User: How does this starting minibinder sit on its target, a cyclin from Paramecium?

Target sequence: MTSALDYNVDQTSEMFLKLSGQIIYRWNSSGKICKFSQRTLPKIGYSDYLKRLLLYSDCSIQCYAIVLIYLDRFTTKNEHLWLDQASLYTLTLVLLVICIKFWDDHKYQNKYFAKLGGISLRLLNEMELEVLELLNYDLFVSEDLIFRYMKYFS

Starting design: REERLKRLYKLFREVFREVYKVLKKSGVGGEKYEKFLEIFREVWRGLNPFDDDDDDDDDDDEFEEWLQEKLKEVRKLVQ

This is the structural model for those sequences.
Amino acid sequence: MTSALDYNVDQTSEMFLKLSGQIIYRWNSSGKICKFSQRTLPKIGYSDYLKRLLLYSDCSIQCYAIVLIYLDRFTTKNEHLWLDQASLYTLTLVLLVICIKFWDDHKYQNKYFAKLGGISLRLLNEMELEVLELLNYDLFVSEDLIFRYMKYFS
Amino acid sequence: REERLKRLYKLFREVFREVYKVLKKSGVGGEKYEKFLEIFREVWRGLNPFDDDDDDDDDDDEFEEWLQEKLKEVRKLVQ
Repeated sequence: MTSALDYNVDQTSEMFLKLSGQIIYRWNSSGKICKFSQRTLPKIGYSDYLKRLLLYSDCSIQCYAIVLIYLDRFTTKNEHLWLDQASLYTLTLVLLVICIKFWDDHKYQNKYFAKLGGISLRLLNEMELEVLELLNYDLFVSEDLIFRYMKYFS
Repeated sequence: REERLKRLYKLFREVFREVYKVLKKSGVGGEKYEKFLEIFREVWRGLNPFDDDDDDDDDDDEFEEWLQEKLKEVRKLVQ
């Protein structure tokens, strides 16, 4: 398992941004109402937010491939939801936390990730369970699927 | 406390991924896979409050016993 710090942070965050944007664009064009809407757009740009997560989550780079897989599953299962740009930050953090808990050897408490992502611990805890329910706990991915996504980061 | 939590999450991941591989290899469908997901959801929801609980060792021992019973239950799906 390869640490995210072994990859070029700028290239990885840019590729993640591109792929997540394609997923979100397809989803938002349906015109559905976003359940996770935040009232205030974070002051940090999303690319810089991704770099912050890459630098400080202490997870394997494959977790970001899995987060993209989870994001695609989330949007496919929940076509009735629309995600604004502010809510994408929180959803990304929550999917990363879920991924780390299930796939990575490192374990941090949710208070660490709440601080890293700039949200309250209460919000993170609530959204973790809500996102799991919206995913119907569909968290298992094959090594082949992970490998196919990992090719975008090389 | 943190070391116990890391160990419990590791055990959780290893057992459920092991059982999933067997269920998938066997042509998973129907009742066994639904039961597998039910136990998985139950265990995850049990682990979630642990991230917020700072100091009760007695509850930790009871939780670990409960987790071991759930792991036995899920392993039975592929025995």

Reply: All structures and effects on binding described here are computed predictions, with no laboratory measurement behind them. Residues numbered 98 and above belong to the target, and the lower numbers to the binder.

The binder uses two helices. On the first, Y9 lies against the target's K101, while F12, R13 and R17 gather around F102 and Y20 meets F140. On the second, F40 and W44 cover a hydrophobic patch that includes F102, Y137 and L139. Around it, R41 and R45 form salt bridges with the target's E133, and D51 forms one with K101.

User: What does R13N+F36Q+R41I do?

Reply: It ranks far lower than the starting design. R13 lay against the target's F102 and hydrogen-bonded to the D104 backbone, F36 touched F140, and R41 paired with E133. The variant has no reliable placement on the target, and the loss cannot be pinned on any one mutation.

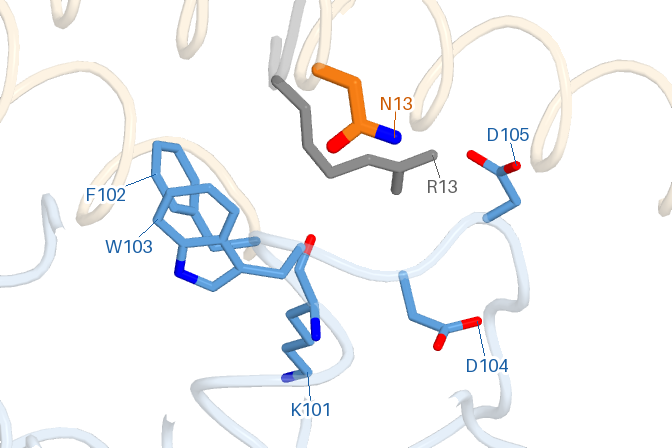
R13N near the target's K101 to D105, with the variant laid onto the earlier pose, the old side chain in gray, the new in orange and target residues in blue. In every panel, a dashed line is a polar contact in that particular model; the discussion ignores those that don't recur across predictions.

User: What about F16G?

Reply: This is expected to hurt. F16 only grazes the target's F140, as does glycine, but nearby Y9 loses contact with K101 and F12 with F102. Glycine removes a large ring and favors helices poorly, so it may loosen the first helix.

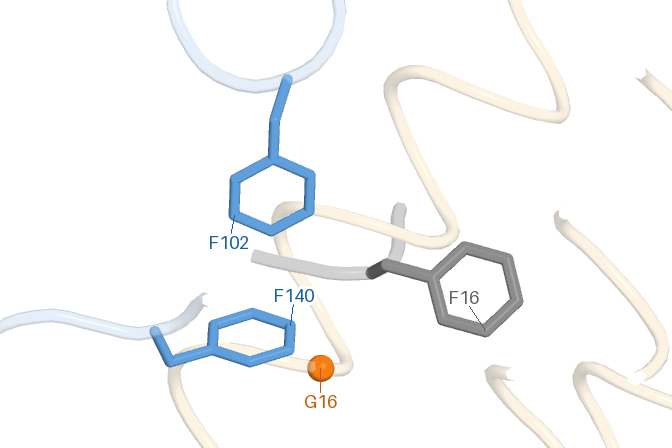
F16G with the target's F102 and F140.

User: How does K6V+R13L+R17Q fare?

Reply: The variant ranks far lower. K6 hardly reached the target, but both arginines rested on F102, and R17 also on W103. Losing those long side chains together may be the cost, though the variant settles into no dependable pose that could show it.

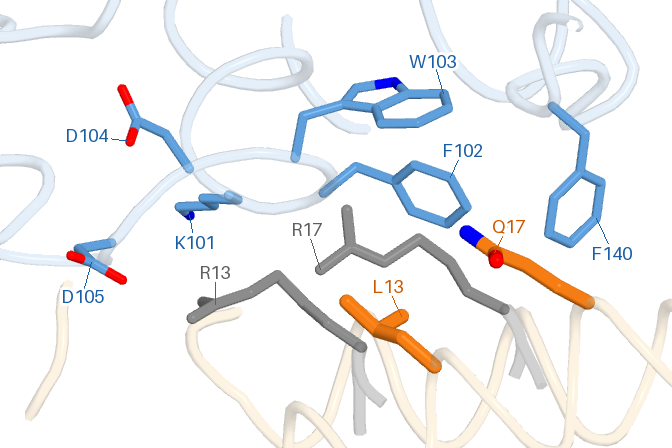
R13L and R17Q with the target's K101 to D105 and F140.

User: And R41D?

Reply: It is expected to hurt greatly. R41 formed a salt bridge with the target's E133 and leaned on Y137, and with aspartate the binder's position becomes uncertain. A short, negative side chain probably turns attraction to E133 into repulsion.

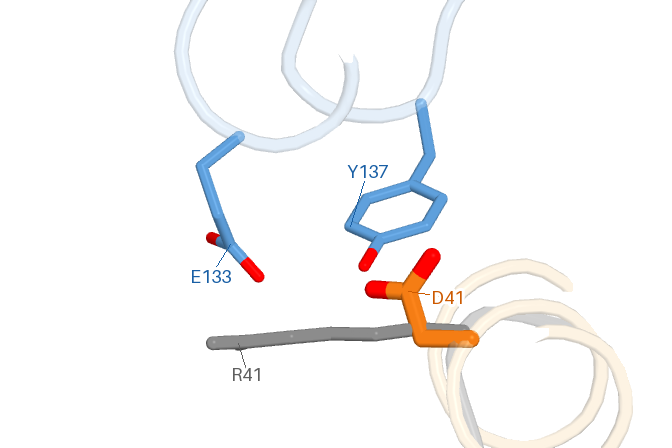
R41D beside the target's E133 and Y137, with the variant laid onto the earlier pose.

User: What happens with L5I+R13E+F36I?

Reply: That combination ranks lower. Position 5 still just brushes the target's Q109. E13 trades the arginine's contacts with F102 and D104 for H106, and I36 loses F140. F12 and R17 also leave F102, suggesting a shifted first helix, but no single mutation can be blamed.

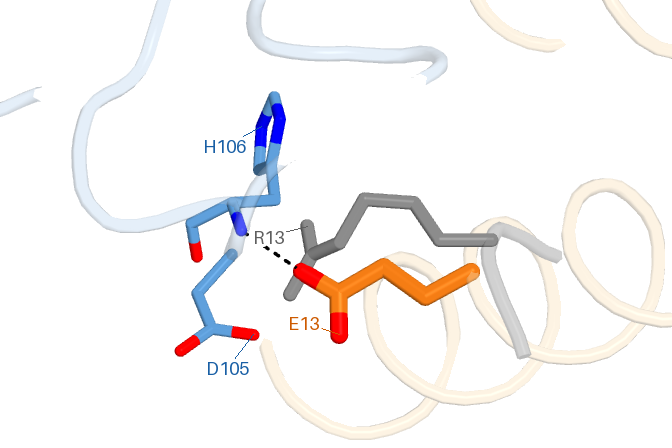
R13E near the target's D105 and H106, with the old binder laid onto the new pose.

User: What does R13A do alone?

Reply: It is expected to help, and becomes the best design so far. Alanine gives up the hydrogen bond to the target's D104 backbone but still touches F102. Y9 gains a hydrogen bond to K101, while F12 loses F102. A small, helix-friendly residue may let this helix seat more comfortably.

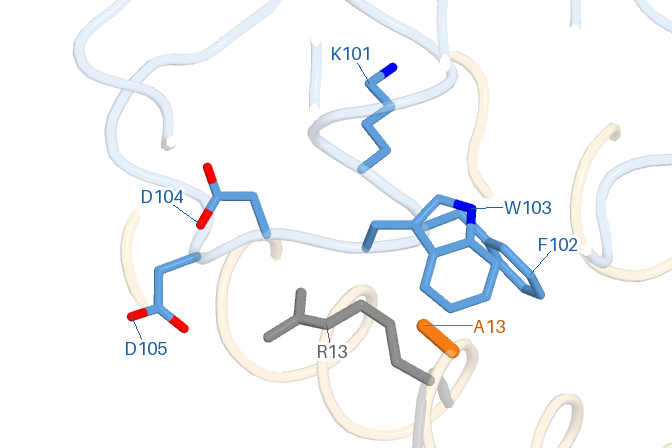
R13A with the target's K101 to D105.

User: With A13 in place, what about E2D?

Reply: The ranking is about the same, so E2 stays. Glutamate rested against the target's Q109, and aspartate hydrogen-bonds to it. Either acid seems adequate at this end of the helix.

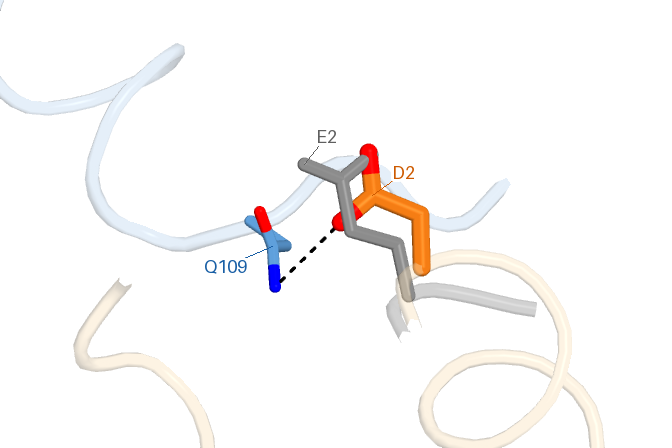
E2D beside the target's Q109.

User: How does F40Q compare?

Reply: It ranks higher and is carried forward with R13A. F40 touched the target's F102, Y137, L139 and F140. Glutamine keeps only Y137, but adds a hydrogen bond to its backbone. Meanwhile F16 comes onto F102 and K21 onto F140, although F36 loses F140 and W44 its hydrogen bond to E128. Removing the ring may give the first helix room to approach.

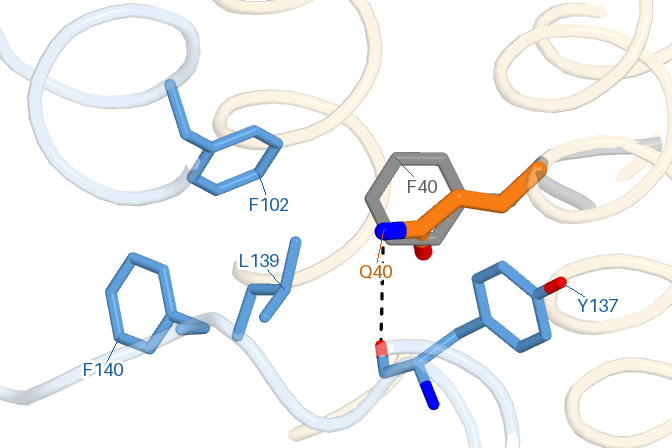
F40Q with the target's F102, Y137, L139 and F140.

User: Does D52A change anything?

Reply: It is expected to make little difference and is not kept. D52 hydrogen-bonded to the target's N125, whereas alanine only skims N125 and L121. That bond appears dispensable, perhaps because water can serve just as well there.

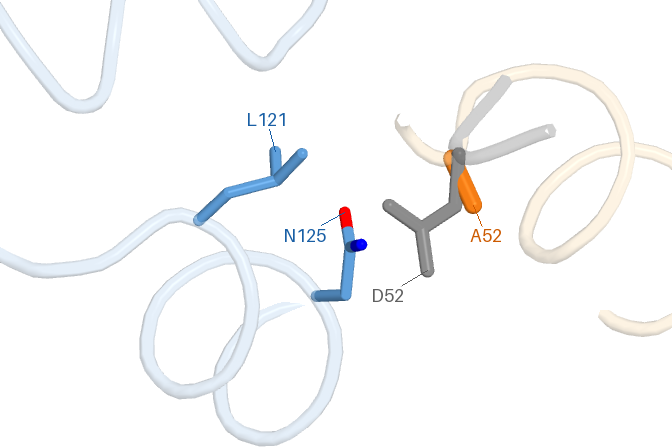
D52A near the target's L121 and N125.

User: What about E2R?

Reply: It ranks about level with the best design so far, so E2 remains. Arginine lies against the target's Q109 as glutamate did. With E2D also neutral, charge seems to matter little here.

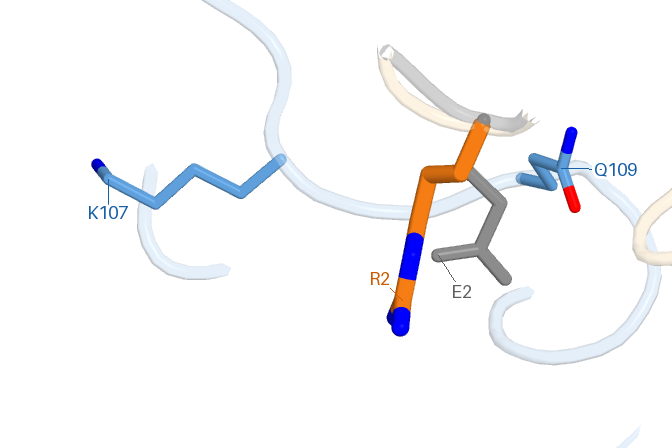
E2R near the target's K107 and Q109.

User: And K6Q?

Reply: No real change is expected, and K6 stays. Both side chains rest on the target's H106, so that contact apparently needs no positive charge. Small shifts elsewhere, such as N48 meeting N125, bring no net gain.

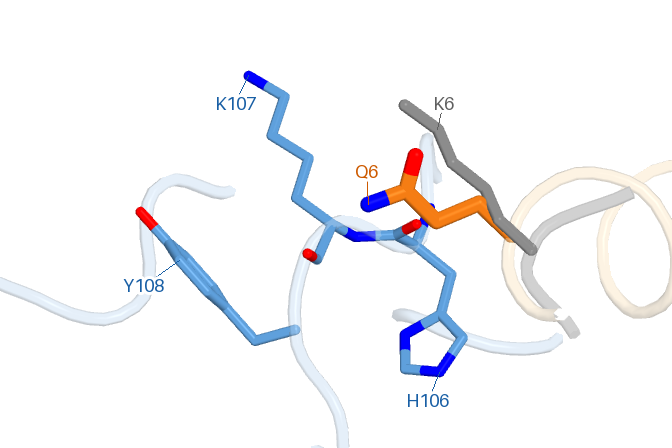
K6Q with the target's H106, K107 and Y108.

User: What does F16G do now that A13 and Q40 are present?

Reply: Here too it ranks lower. F16 now lies on the target's F102, and glycine makes no lasting contact. Y9 loses its hydrogen bond to K101 and Q40 its close fit against Y137, which new contacts from Y33 and L37 to D138 do not offset. Both results suggest that F16 helps hold the interface in shape.

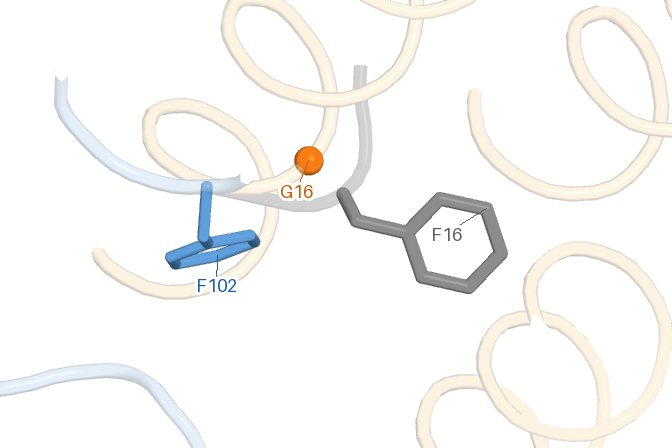
F16G beside the target's F102.

User: How about Y9L+Q40T+D51N?

Reply: Together they are expected to hurt badly. Leucine loses the tyrosine's contacts with the target's K101 and H106. Threonine still touches Y137 but lacks the backbone hydrogen bond, and N51 stays by N110 without the salt bridge to K101. Releasing K101 from both partners is a plausible cause, though the mutations are not separated.

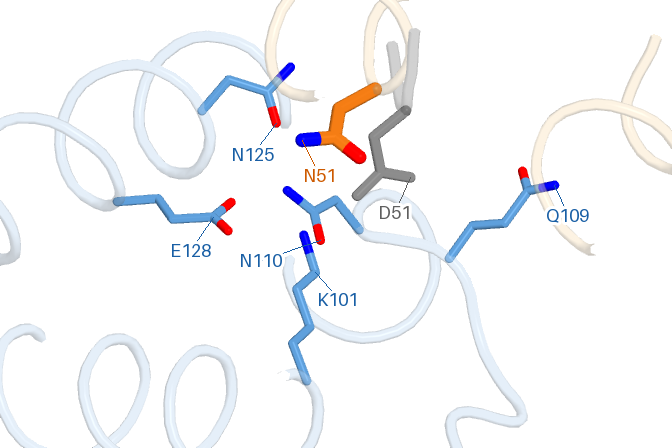
D51N with the target's K101, Q109, N110, N125 and E128.

User: What comes of L5E+R45D+N48D?

Reply: This variant ranks far lower. L5 was only marginally in contact, R45 paired with the target's E133, and N48 hydrogen-bonded to the N125 backbone and touched L129. No trustworthy pose emerges, possibly because the new aspartates would face a surface already carrying E128 and E133.

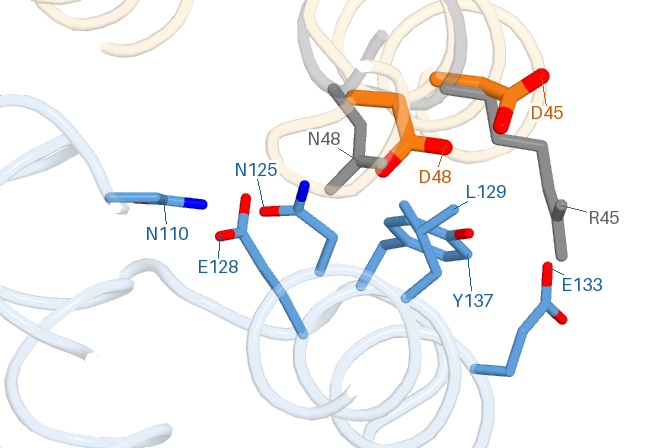
N48D and R45D near the target's N125, E128, L129 and E133, with the variant laid onto the earlier pose.

User: And L23M+L37V+N48I?

Reply: The set is expected to help, and all three join the best design so far. Position 23 stays clear of the target, while V37 settles against Y137, which leucine scarcely reached. I48 exchanges a backbone hydrogen bond for a snug fit along N125, E128 and L129. D51 gains contacts with Q109, though Q40 loses its hydrogen bond to Y137 and W44 leaves F102. Better nonpolar contact may explain the gain, but the credit is shared.

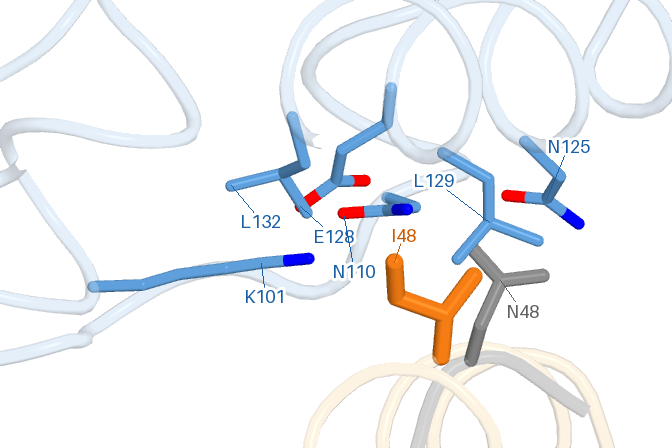
N48I with the target's K101, N110, N125, E128, L129 and L132.

User: What does K21E do to that design?

Reply: It leaves the ranking essentially unchanged and is not adopted. Both residues touch the target's F140, probably through their carbon chains, which would make the charge at the tip unimportant.

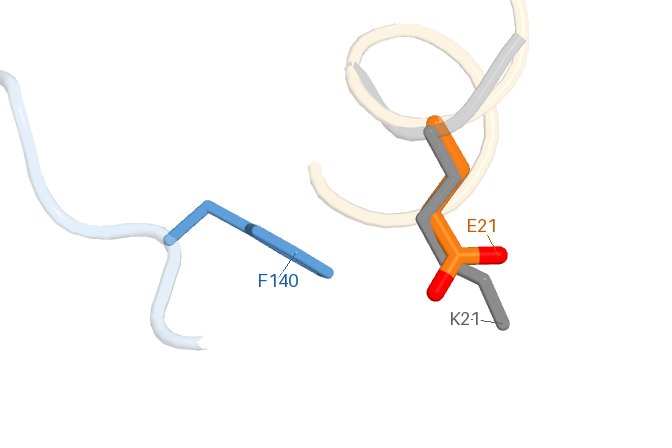
K21E beside the target's F140.

User: How does R41K+R45L+D51L do?

Reply: It ranks lower. K41 preserves the salt bridge to the target's E133 and the contact with Y137. L45 gives up E133 for L129, and L51 loses K101 and N110, keeping only its backbone hydrogen bond to Q109. The lost charge pairs are the likelier cause, though neither is tested alone.

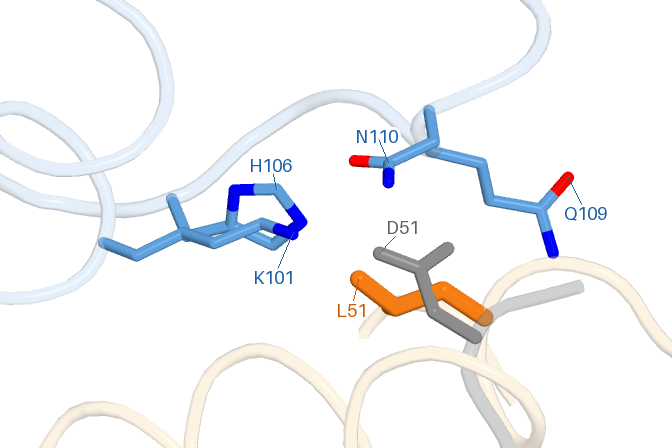
D51L with the target's K101, H106, Q109 and N110.

User: What about A13Y?

Reply: Tyrosine is expected to hurt severely, so A13 stays. It keeps contact with the target's F102 and adds K101, and Q40 regains its hydrogen bond to the Y137 backbone. These contacts do not explain the drop. Since alanine also outranked arginine, the site may simply prefer less bulk.

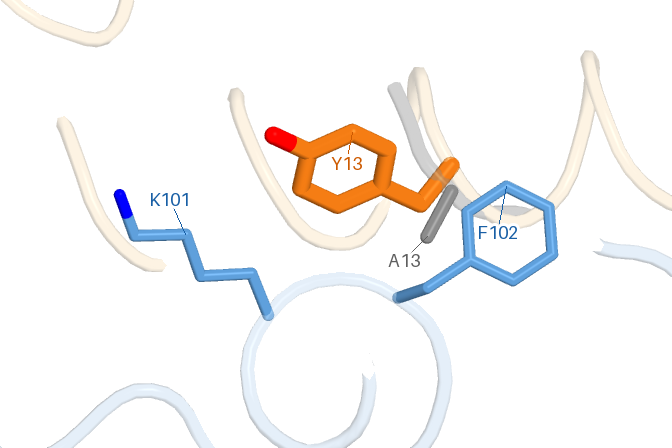
A13Y with the target's K101 and F102.

User: Which design comes out best overall?

Reply: The one carrying R13A+L23M+L37V+F40Q+N48I. It ranks far higher than the start, and its interface is predicted with confidence.

Final design: REERLKRLYKLFAEVFREVYKVMKKSGVGGEKYEKFVEIQREVWRGLIPFDDDDDDDDDDDEFEEWLQEKLKEVRKLVQ

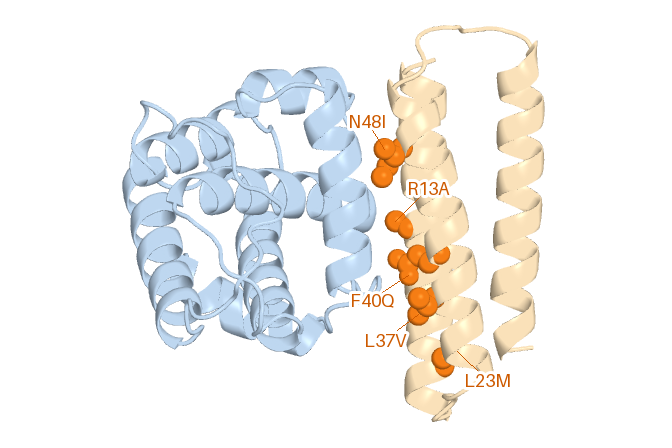
The final complex, with the target in pale blue, the binder in pale orange and side chains that differ from the start as orange spheres.

User: So what does this target want from a binder?

Reply: The predictions favor a first helix that surrounds the target's F102 with a small alanine at 13, a phenylalanine at 16, and F12 and R17 alongside, while Y9 holds K101 and H106. On the second helix, W44 covers I98, K101, L132, Y137 and L139, although no variant tests it. Glutamine is preferred to phenylalanine at 40, beside Y137. Branched nonpolar residues at 37 and 48 fit well, on the evidence of a combined change.

Around that core, the predictions favor positive side chains at 41 and 45 facing E133, and an aspartate at 51 facing K101, with the clearest evidence at 41. Positions 2, 6, 21 and 52 tolerate the changes tried. The things to avoid are glycine at 16, a bulky tyrosine at 13, acidic residues facing E133 and, probably, stripping K101 of its partners.